The surface covered by this antibody Fv took in an early helix of the target, the strands beside it and the C-terminal end, a mix of charged and hydrophobic side chains. The target was a type II toxin-antitoxin system HicA family toxin from Halomicroarcula sp. GDY20.

Target sequence: MPAPYSSRELVAAPTEMGYQPVDRAGSHLKLRYVHPETGEIRNVTIPLGKEVSGDTLRNIADQCGANDFQSWCAWIDELL

Starting Fv: VH: EVQLVESGGGLVQPGGSLRLSCAASGYTSGLDVINWVRQAPGKGLEWVGDILPVGGLTNYNQNFKDRFTISRDKSKNTAYLQMNSLRAEDTAVYYCARNHLVKSPDNDSNYWGQGTLVTVSS VL: DIQMTQSPSSLSASVGDRVTITCRASESIPERYRKRLNWFQQKPGKAPKLLIYSASKLKSGVPSRFSGSGSGTDFTLTISSLQPEDFATYYCHQLLSDSSAFGQGTKVEIK

Predicted complex (target, then binder):
């Protein structure tokens, strides 16, 4: 199982991918990516205040468009 | 180049409140963590807390989390330290300092302001 | 929370001496946490300056007589040949993504 990530670490990854913060609702931060050529929209919601792992982390990776979860986690570790 | 300037220090009575400012100039990013670090006279450095501008995410040293609040003004490139219920032991020089959350070409960069003095005394 | 303890609290040394300062974490931080161990130099009336980051990497412009080592709970800053401008207070600093802690400092004075 991959290591847990803080909310702050998980915000960094989509921010580096070009996502922008668009809303903060209580314990969540919503970020949005708009593909510059196709207009494709992706949203990711990051839970705030706790470390994130397991299925929640996999869901965030999916929202970021990850094809392979392990590779996505390795990319975050390299980013940080 | 990034420059940080603290302001808002001064003399305050115990139980009082004071807000410090950390103004950044030059290029900054939403992943540039702004830290508050204090140093009492003749004593060591003590981390107070920080803010990550993207999302306004804050962290605090447990010793301060009930009395101190860190915030930012999105429009002014400025972070704030709000200090309430001040005590004599809060007398210190307060610094703001920047580090990057992610790796970057200037990954070994660390910027500090000059500090602003807060004196809590009757 | 992690506490960083430096040793010694102060020392007196002569120009040319080899100086070693140690820093110990109160507990080992699991490898999965992104941690950075830094060393800072501070002279009176000045803000701290970064010397060493990531335990052993020298900041640009810092003289090669400074070096850092260690892992786990034990870290060391070494000055191989003390120079007059090295008389200062040195702090170790544990940086995590969501918290930070400084050692209490080590004052290096001229003998």
């Amino acid at each position: 199982m991959p290591a847990p990530y803080s909310s702050r670490e998980l915000v960094a990854a989509p921010t580096e991918m070009g996502y922008q913060p668009v809303d903060r609702a209580g314990s969540h931060l919503k970020l949005r990516y708009v593909h510059p050529e196709t207009g494709e929209i992706r949203n990711v919601t990051i839970p705030l205040g706790k470390e994130v792992s397991g299925d929640t982390l996999r869901n965030i990776a999916d929202q970021c468009g990850a094809n392979d979860f392990q590779s996505w986690c390795a990319w975050i570790d390299e980013l940080l | 180049e990034v420059q940080l300037v603290e302001s808002g220090g001064g003399l305050v009575q115990p139980g009082g409140s004071l807000r410090l400012s950390c103004a950044a100039s030059g290029y900054t990013s939403g992943l540039d963590v702004i830290n508050w670090v204090r140093q009492a006279p003749g004593k060591g450095l003590e981390w107070v807390g920080d803010i990550l501008p993207v999302g306004g995410l804050t962290n605090y040293n447990q010793n301060f989390k009930d009395r101190f609040t860190i915030s930012r003004d999105k429009s002014k490139n400025t972070a704030y330290l709000q200090m309430n219920s001040l005590r004599a032991e809060d007398t210190a020089v307060y610094y703001c300092a920047r580090n990057h959350l992610v790796k970057s070409p200037d990954n070994d960069s660390n910027y500090w302001g000059q500090g602003t003095l807060v004196t809590v005394s009757s | 929370d992690i506490q960083m303890t430096q040793s010694p609290s102060s020392l007196s040394a002569s120009v040319g001496d080899r100086v070693t300062i140690t820093c110990r974490a109160s507990e080992s931080i699991p490898e999965r946490y992104r941690k950075r161990l830094n060393w800072f130099q501070q002279k009176p009336g000045k803000a701290p300056k970064l010397l060493i980051y990531s335990a052993s990497k020298l900041k640009s412009g810092v003289p090669s007589r400074f070096s850092g080592s260690g892992s786990g709970t034990d870290f060391t800053l070494t000055i191989s040949s003390l120079q007059p401008e090295d008389f200062a207070t040195y702090y170790c600093h544990q940086l995590l993504s969501d918290s930070s802690a400084f050692g209490q400092g080590t004052k290096v004075e001229i003998k």

All structures and outcomes here were computed predictions, untested by experiment. Binder residues are marked HC (heavy chain) or LC (light chain) and numbered sequentially along each chain. Each candidate was built on and compared with the baseline, the best design up to that point.

## Candidate 1: HC 55 and 101

With proline in place of HC Gly55 and phenylalanine in place of HC Leu101, the modelled interface deteriorated sharply. In CDR-H2, proline lay against target Leu29 but lost glycine's backbone hydrogen bond to target Arg24. In CDR-H3, phenylalanine extended leucine's packing on target Arg8 to Glu9 and Ala12. Neither mutation was tested alone.

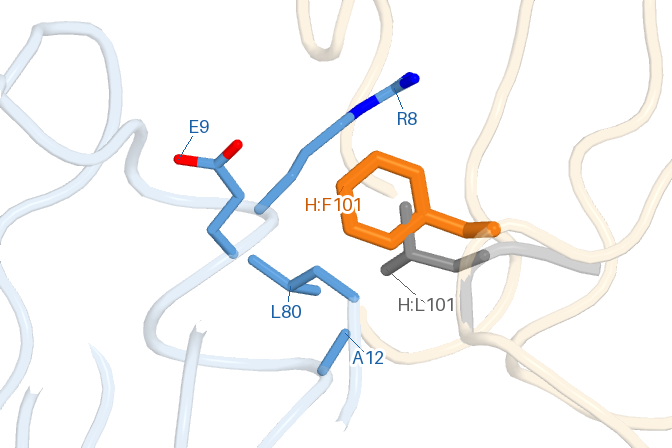
HC Leu101 (gray) and its phenylalanine replacement (orange) are shown with target Arg8, Glu9, Ala12 and Leu80 (blue). Throughout, dashed lines are the polar contacts of just the one model drawn; some don't hold up in repeat predictions, and the text doesn't count them.

## Candidate 2: HC 52 and 59

Aspartate in place of HC Leu52, with glutamine in place of HC Asn59, ranked far lower. Leucine had packed against target Arg8, which asparagine only grazed, and the mutant could not be placed reliably on the target. Aspartate might seem a natural partner for arginine, but nonpolar packing may have mattered more here.

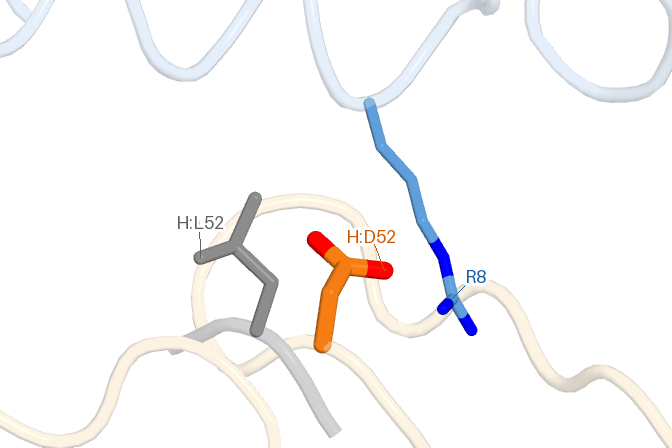
Aspartate in place of HC Leu52 is shown with target Arg8.

## Candidate 3: HC 58

Isoleucine in place of HC Thr58 left the ranking essentially unchanged, and the baseline stood. Both residues only brushed target Arg8, suggesting that threonine's hydroxyl contributed little.

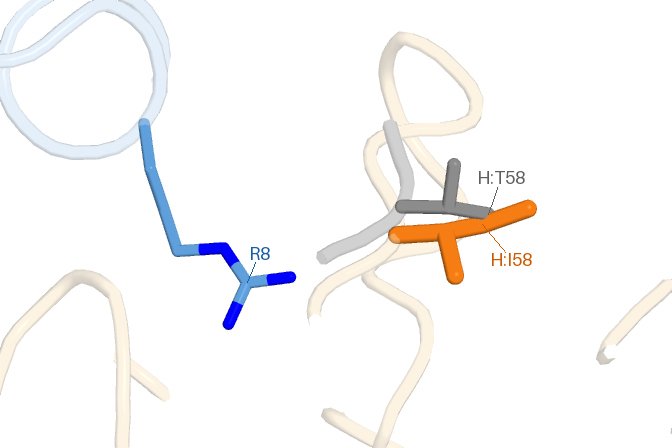
Isoleucine in place of HC Thr58 appears with target Arg8.

## Candidate 4: HC 57 and 59

Phenylalanine in place of both HC Leu57 and HC Asn59 was predicted to destabilize the complex. HC Phe57 kept contact with target Leu48 and reached Val11 and Leu29, while HC Phe59 rested on target Arg8. However, position 57 lost its backbone hydrogen bond to that arginine, and HC Val54 left target Val11. The rings may have displaced the loop.

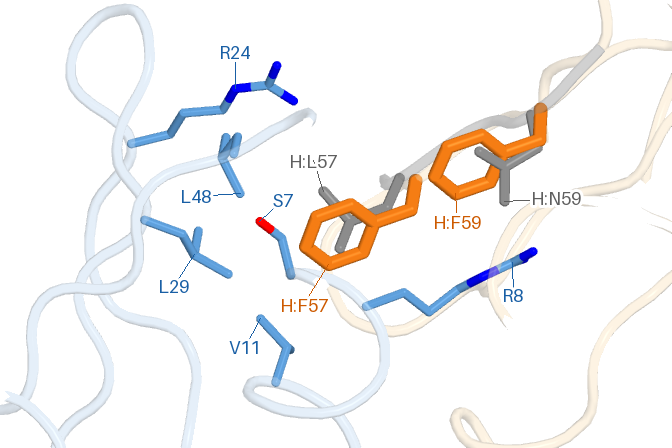
Phenylalanines in place of HC Leu57 and Asn59 appear with target Ser7, Arg8, Val11, Arg24, Leu29 and Leu48.

## Candidate 5: HC 52 and 103

Alanine in place of HC Leu52 and arginine in place of HC Lys103 were expected to make a much weaker binder. No dependable binding geometry emerged. Lysine had joined target Leu79 through a backbone hydrogen bond and leaned on Leu80. Alanine was probably too short to cover target Arg8 as leucine had, though either mutation could have contributed.

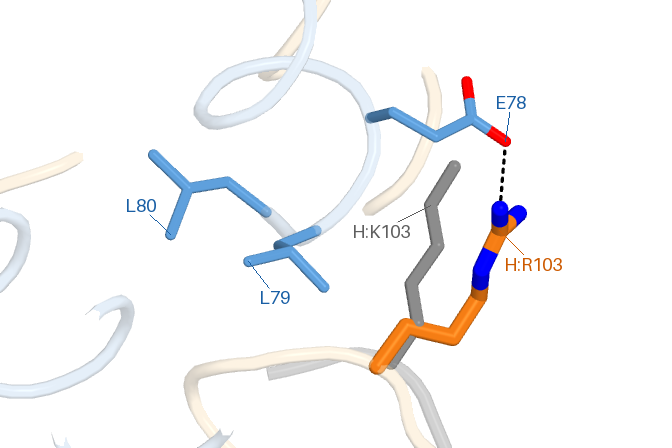
Arginine in place of HC Lys103 is drawn with target Glu78, Leu79 and Leu80.

## Candidate 6: HC 56

With asparagine in place of HC Gly56, the modelled interface improved, and this became the baseline. Both residues made only marginal contact with target Arg24, so local contacts did not explain the gain. Elsewhere, LC Arg34 formed a salt bridge with target Glu9.

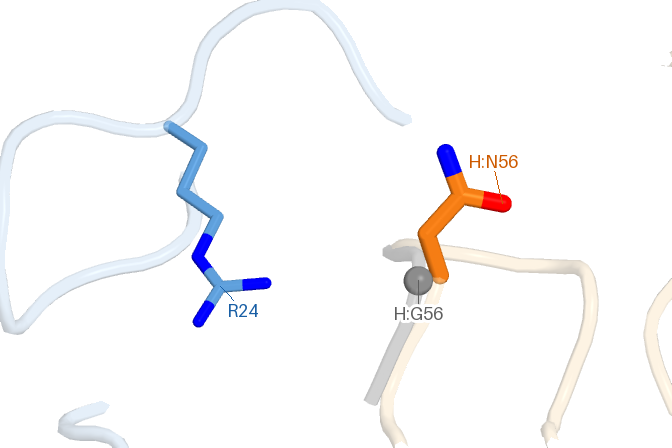
Asparagine in place of HC Gly56 is shown with target Arg24.

## Candidate 7: HC 58 and LC 32

Tyrosine in place of HC Thr58, paired with valine in place of LC Arg32, ranked lower. Position 58 still only skimmed target Arg8, and valine gave up most of arginine's packing on target Ala3. Other contacts shifted too, and the loss of HC Gly55's hydrogen bond to target Arg24 may have contributed.

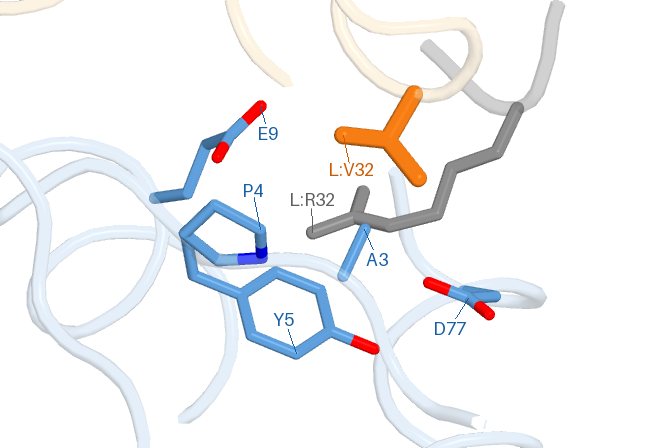
Valine in place of LC Arg32 appears with target Ala3, Pro4, Tyr5, Glu9 and Asp77.

## Candidate 8: HC 30 and LC 55

Leucine in place of HC Gly30 and valine in place of LC Ala55 were predicted to stabilize the complex, and both were carried forward. Glycine had made no lasting contact, whereas leucine reached from CDR-H1 to target Thr15 and Pro21, plausibly burying more nonpolar surface. LC position 55 had no consistent contact before or after. Meanwhile, LC Arg32 and Tyr33 took over from LC Arg34 at target Glu9. The gain could not be assigned to either mutation alone.

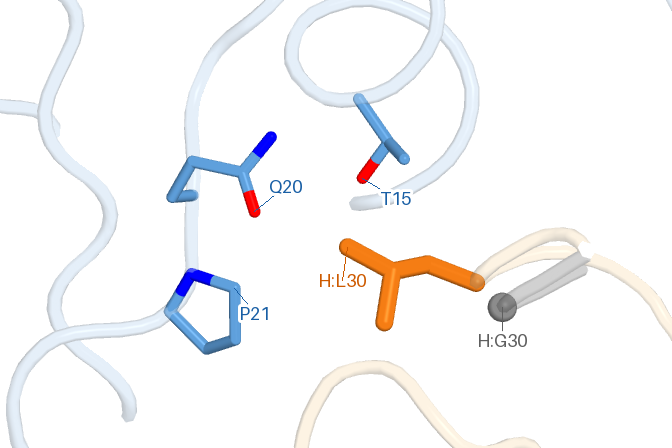
Leucine in place of HC Gly30 is drawn with target Thr15, Gln20 and Pro21.

## Candidate 9: HC 57 and LC 36

Isoleucine in place of HC Leu57, with glycine in place of LC Arg36, was expected to give a weaker binder. Isoleucine kept the backbone hydrogen bond to target Arg8 but traded packing there for target Leu48. Glycine removed a faint contact with target Leu80. Poorer cover of the target arginine or a looser CDR-L1 could have been responsible.

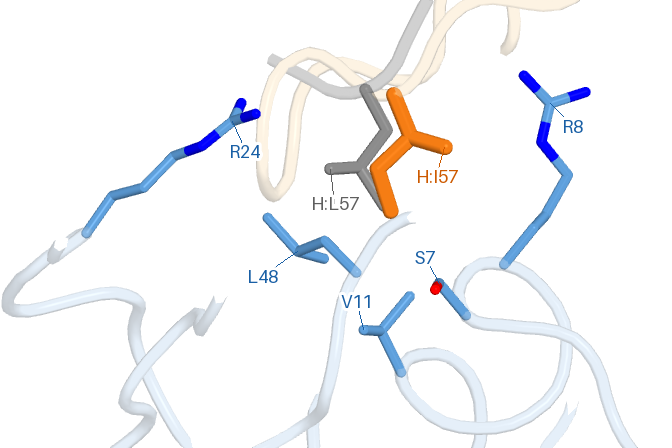
Isoleucine in place of HC Leu57 appears with target Ser7, Arg8, Val11, Arg24 and Leu48.

## Candidate 10: LC 32 and 33

Glutamine in place of LC Arg32 and asparagine in place of LC Tyr33 ranked about level with the baseline and were not kept. Arginine's salt bridges to target Glu9 and Asp77 disappeared, as did its hydrogen bonds near the target's N-terminus and tyrosine's bond to Glu9. New hydrogen bonds from LC Ser97 to target Arg8 and Glu9, and from LC Asp98 to target Ser6, may have compensated.

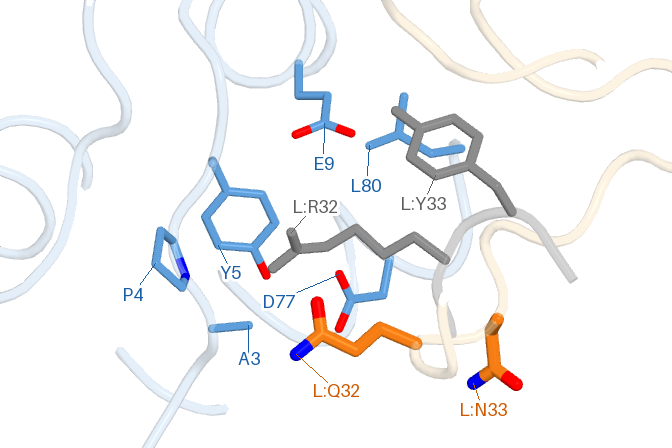
Glutamine and asparagine in place of LC Arg32 and Tyr33 appear with target Ala3, Pro4, Tyr5, Glu9, Asp77 and Leu80.

## Candidate 11: HC 100 and LC 36

Arginine in place of HC His100 and lysine in place of LC Arg36 ranked higher, and both entered the baseline. Neither residue at HC 100 held a persistent contact, and lysine just grazed target Leu80 as arginine had. The contacts left this improvement unexplained.

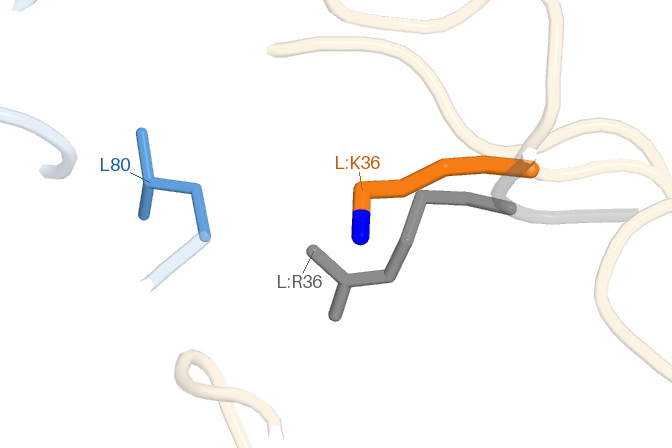
Lysine in place of LC Arg36 is shown with target Leu80.

## Candidate 12: HC 52

Proline in place of HC Leu52 was predicted to destabilize the complex severely. Leucine had rested on target Arg8, but with proline the whole binding arrangement became uncertain. This mutation isolated position 52, and the similar results with aspartate and alanine suggested a need for leucine's nonpolar bulk. Proline may also have distorted the backbone.

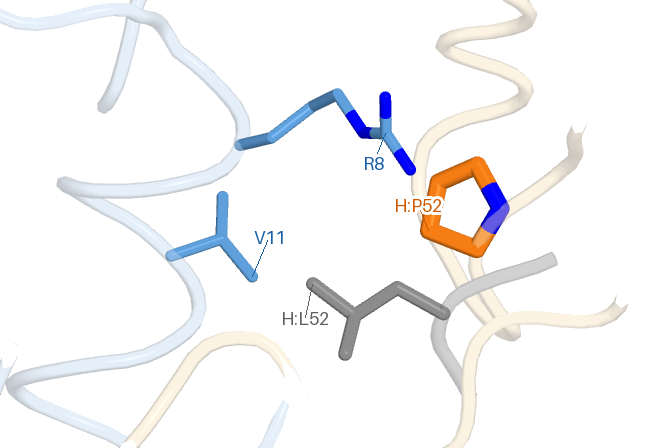
Proline in place of HC Leu52 is drawn with target Arg8 and Val11.

## Candidate 13: HC 51 and 55

With valine in place of HC Ile51 and leucine in place of HC Gly55, the modelled interface deteriorated greatly. Position 51 stayed at the fringe of target Arg8. Leucine kept the backbone hydrogen bond to target Arg24 and added packing there and on Leu29, so lost contacts were no explanation. Given the earlier proline result, the turn may have needed glycine's backbone freedom, although both candidates carried a second mutation.

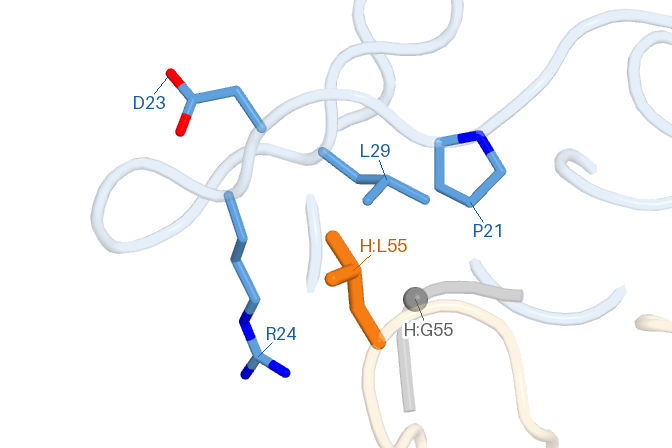
Leucine in place of HC Gly55 appears with target Pro21, Asp23, Arg24 and Leu29.

## Candidate 14: HC 103 and LC 33

Arginine in place of HC Lys103, with phenylalanine in place of LC Tyr33, was expected to be a weaker binder. Arginine preserved lysine's contacts and added a salt bridge and hydrogen bond to target Glu78. Phenylalanine, lacking the hydroxyl, lost the bond to target Glu9. HC Asn56 also lost a backbone hydrogen bond it had by then formed to target Arg24. Such losses may have outweighed the gains.

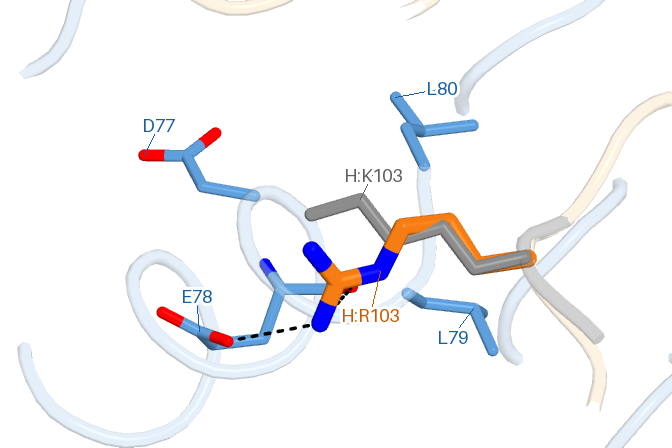
Arginine in place of HC Lys103 is shown with target Asp77, Glu78, Leu79 and Leu80.

## Candidate 15: LC 32

Phenylalanine in place of LC Arg32 ranked lower. The ring lay on target Ala3 and Pro4 but could not reproduce arginine's hydrogen bonds to their backbone or its salt bridges to target Glu9 and Asp77. LC Tyr33 also moved from target Glu9 to Glu51. Unlike in candidate 10, no new partner picked up Glu9, which may account for the difference.

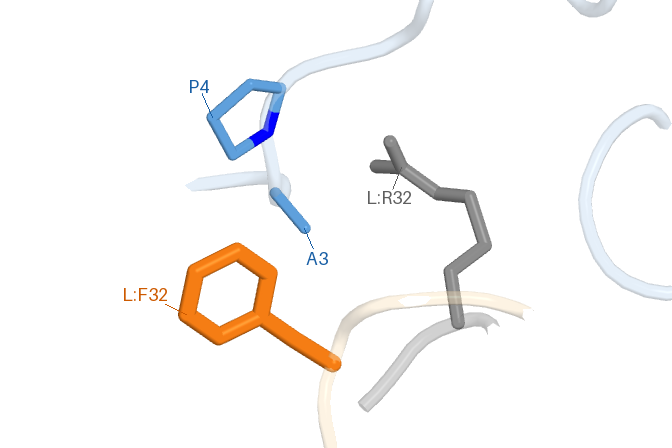
Phenylalanine in place of LC Arg32 appears with target Ala3 and Pro4, the old binder overlaid on the new pose.

## Candidate 16: LC 36

Aspartate in place of LC Lys36 was predicted to destabilize the complex. The glancing contact with target Leu80 vanished, and LC Tyr33 let go of target Glu9. A negative charge may have been unwelcome near the target's acidic C-terminal end, consistent with the lower rank when glycine removed the positive charge here.

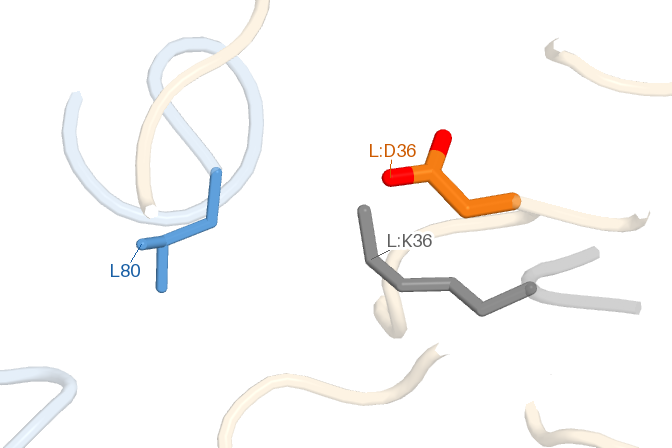
Aspartate in place of LC Lys36 is drawn with target Leu80.

## Candidate 17: HC 31 and LC 33

Aspartate in place of HC Leu31 and histidine in place of LC Tyr33 ranked far lower. Leucine had covered target Thr15 and Glu16. Aspartate touched target Ala12 and Thr15 but brought its charge close to Glu16, a likely repulsion despite a new salt bridge from HC Arg100 to that glutamate. Histidine lost tyrosine's hydrogen bond to target Glu9, so both mutations may have contributed.

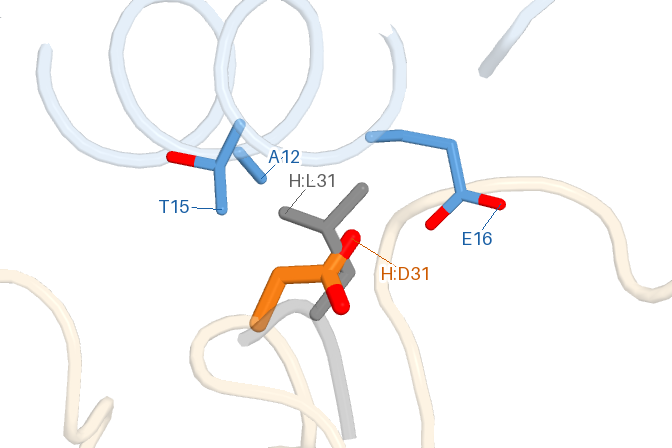
Aspartate in place of HC Leu31 appears with target Ala12, Thr15 and Glu16.

## The resulting design

Candidate 11 was the best overall, with a confidently predicted interface that ranked far higher than the start. Its accumulated mutations were HC Leu30, Asn56 and Arg100, and LC Lys36 and Val55.

Final Fv: VH: EVQLVESGGGLVQPGGSLRLSCAASGYTSLLDVINWVRQAPGKGLEWVGDILPVGNLTNYNQNFKDRFTISRDKSKNTAYLQMNSLRAEDTAVYYCARNRLVKSPDNDSNYWGQGTLVTVSS VL: DIQMTQSPSSLSASVGDRVTITCRASESIPERYRKKLNWFQQKPGKAPKLLIYSVSKLKSGVPSRFSGSGSGTDFTLTISSLQPEDFATYYCHQLLSDSSAFGQGTKVEIK

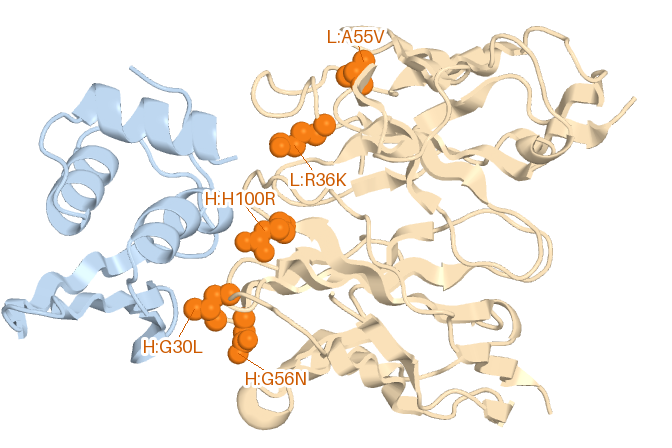
The final complex shows the target in pale blue, the binder in pale orange and the mutated side chains as orange spheres.

The predictions favored surrounding target Arg8 with a salt bridge from HC Asp50 and leucines at HC 52, 57 and 101. They favored aliphatic side chains at HC 30, 31 and 54 over target Val11, Thr15, Glu16 and Pro21, with HC Gly55 and Asn56 offering backbone hydrogen bonds to target Arg24. HC Val102 and Lys103 held the target's terminal leucines. Target Glu9 appeared to need a polar partner, supplied by LC Arg32 and Tyr33 or alternatively LC Ser97, and a basic residue seemed preferable at LC 36.

The predictions argued against replacing HC Leu52 or Gly55, placing acids at HC 31 or LC 36, putting a nonpolar residue at LC 32, and crowding CDR-H2 with aromatic rings, though several of these cautions rested on paired mutations. Added contacts alone did not reliably improve the modelled interface.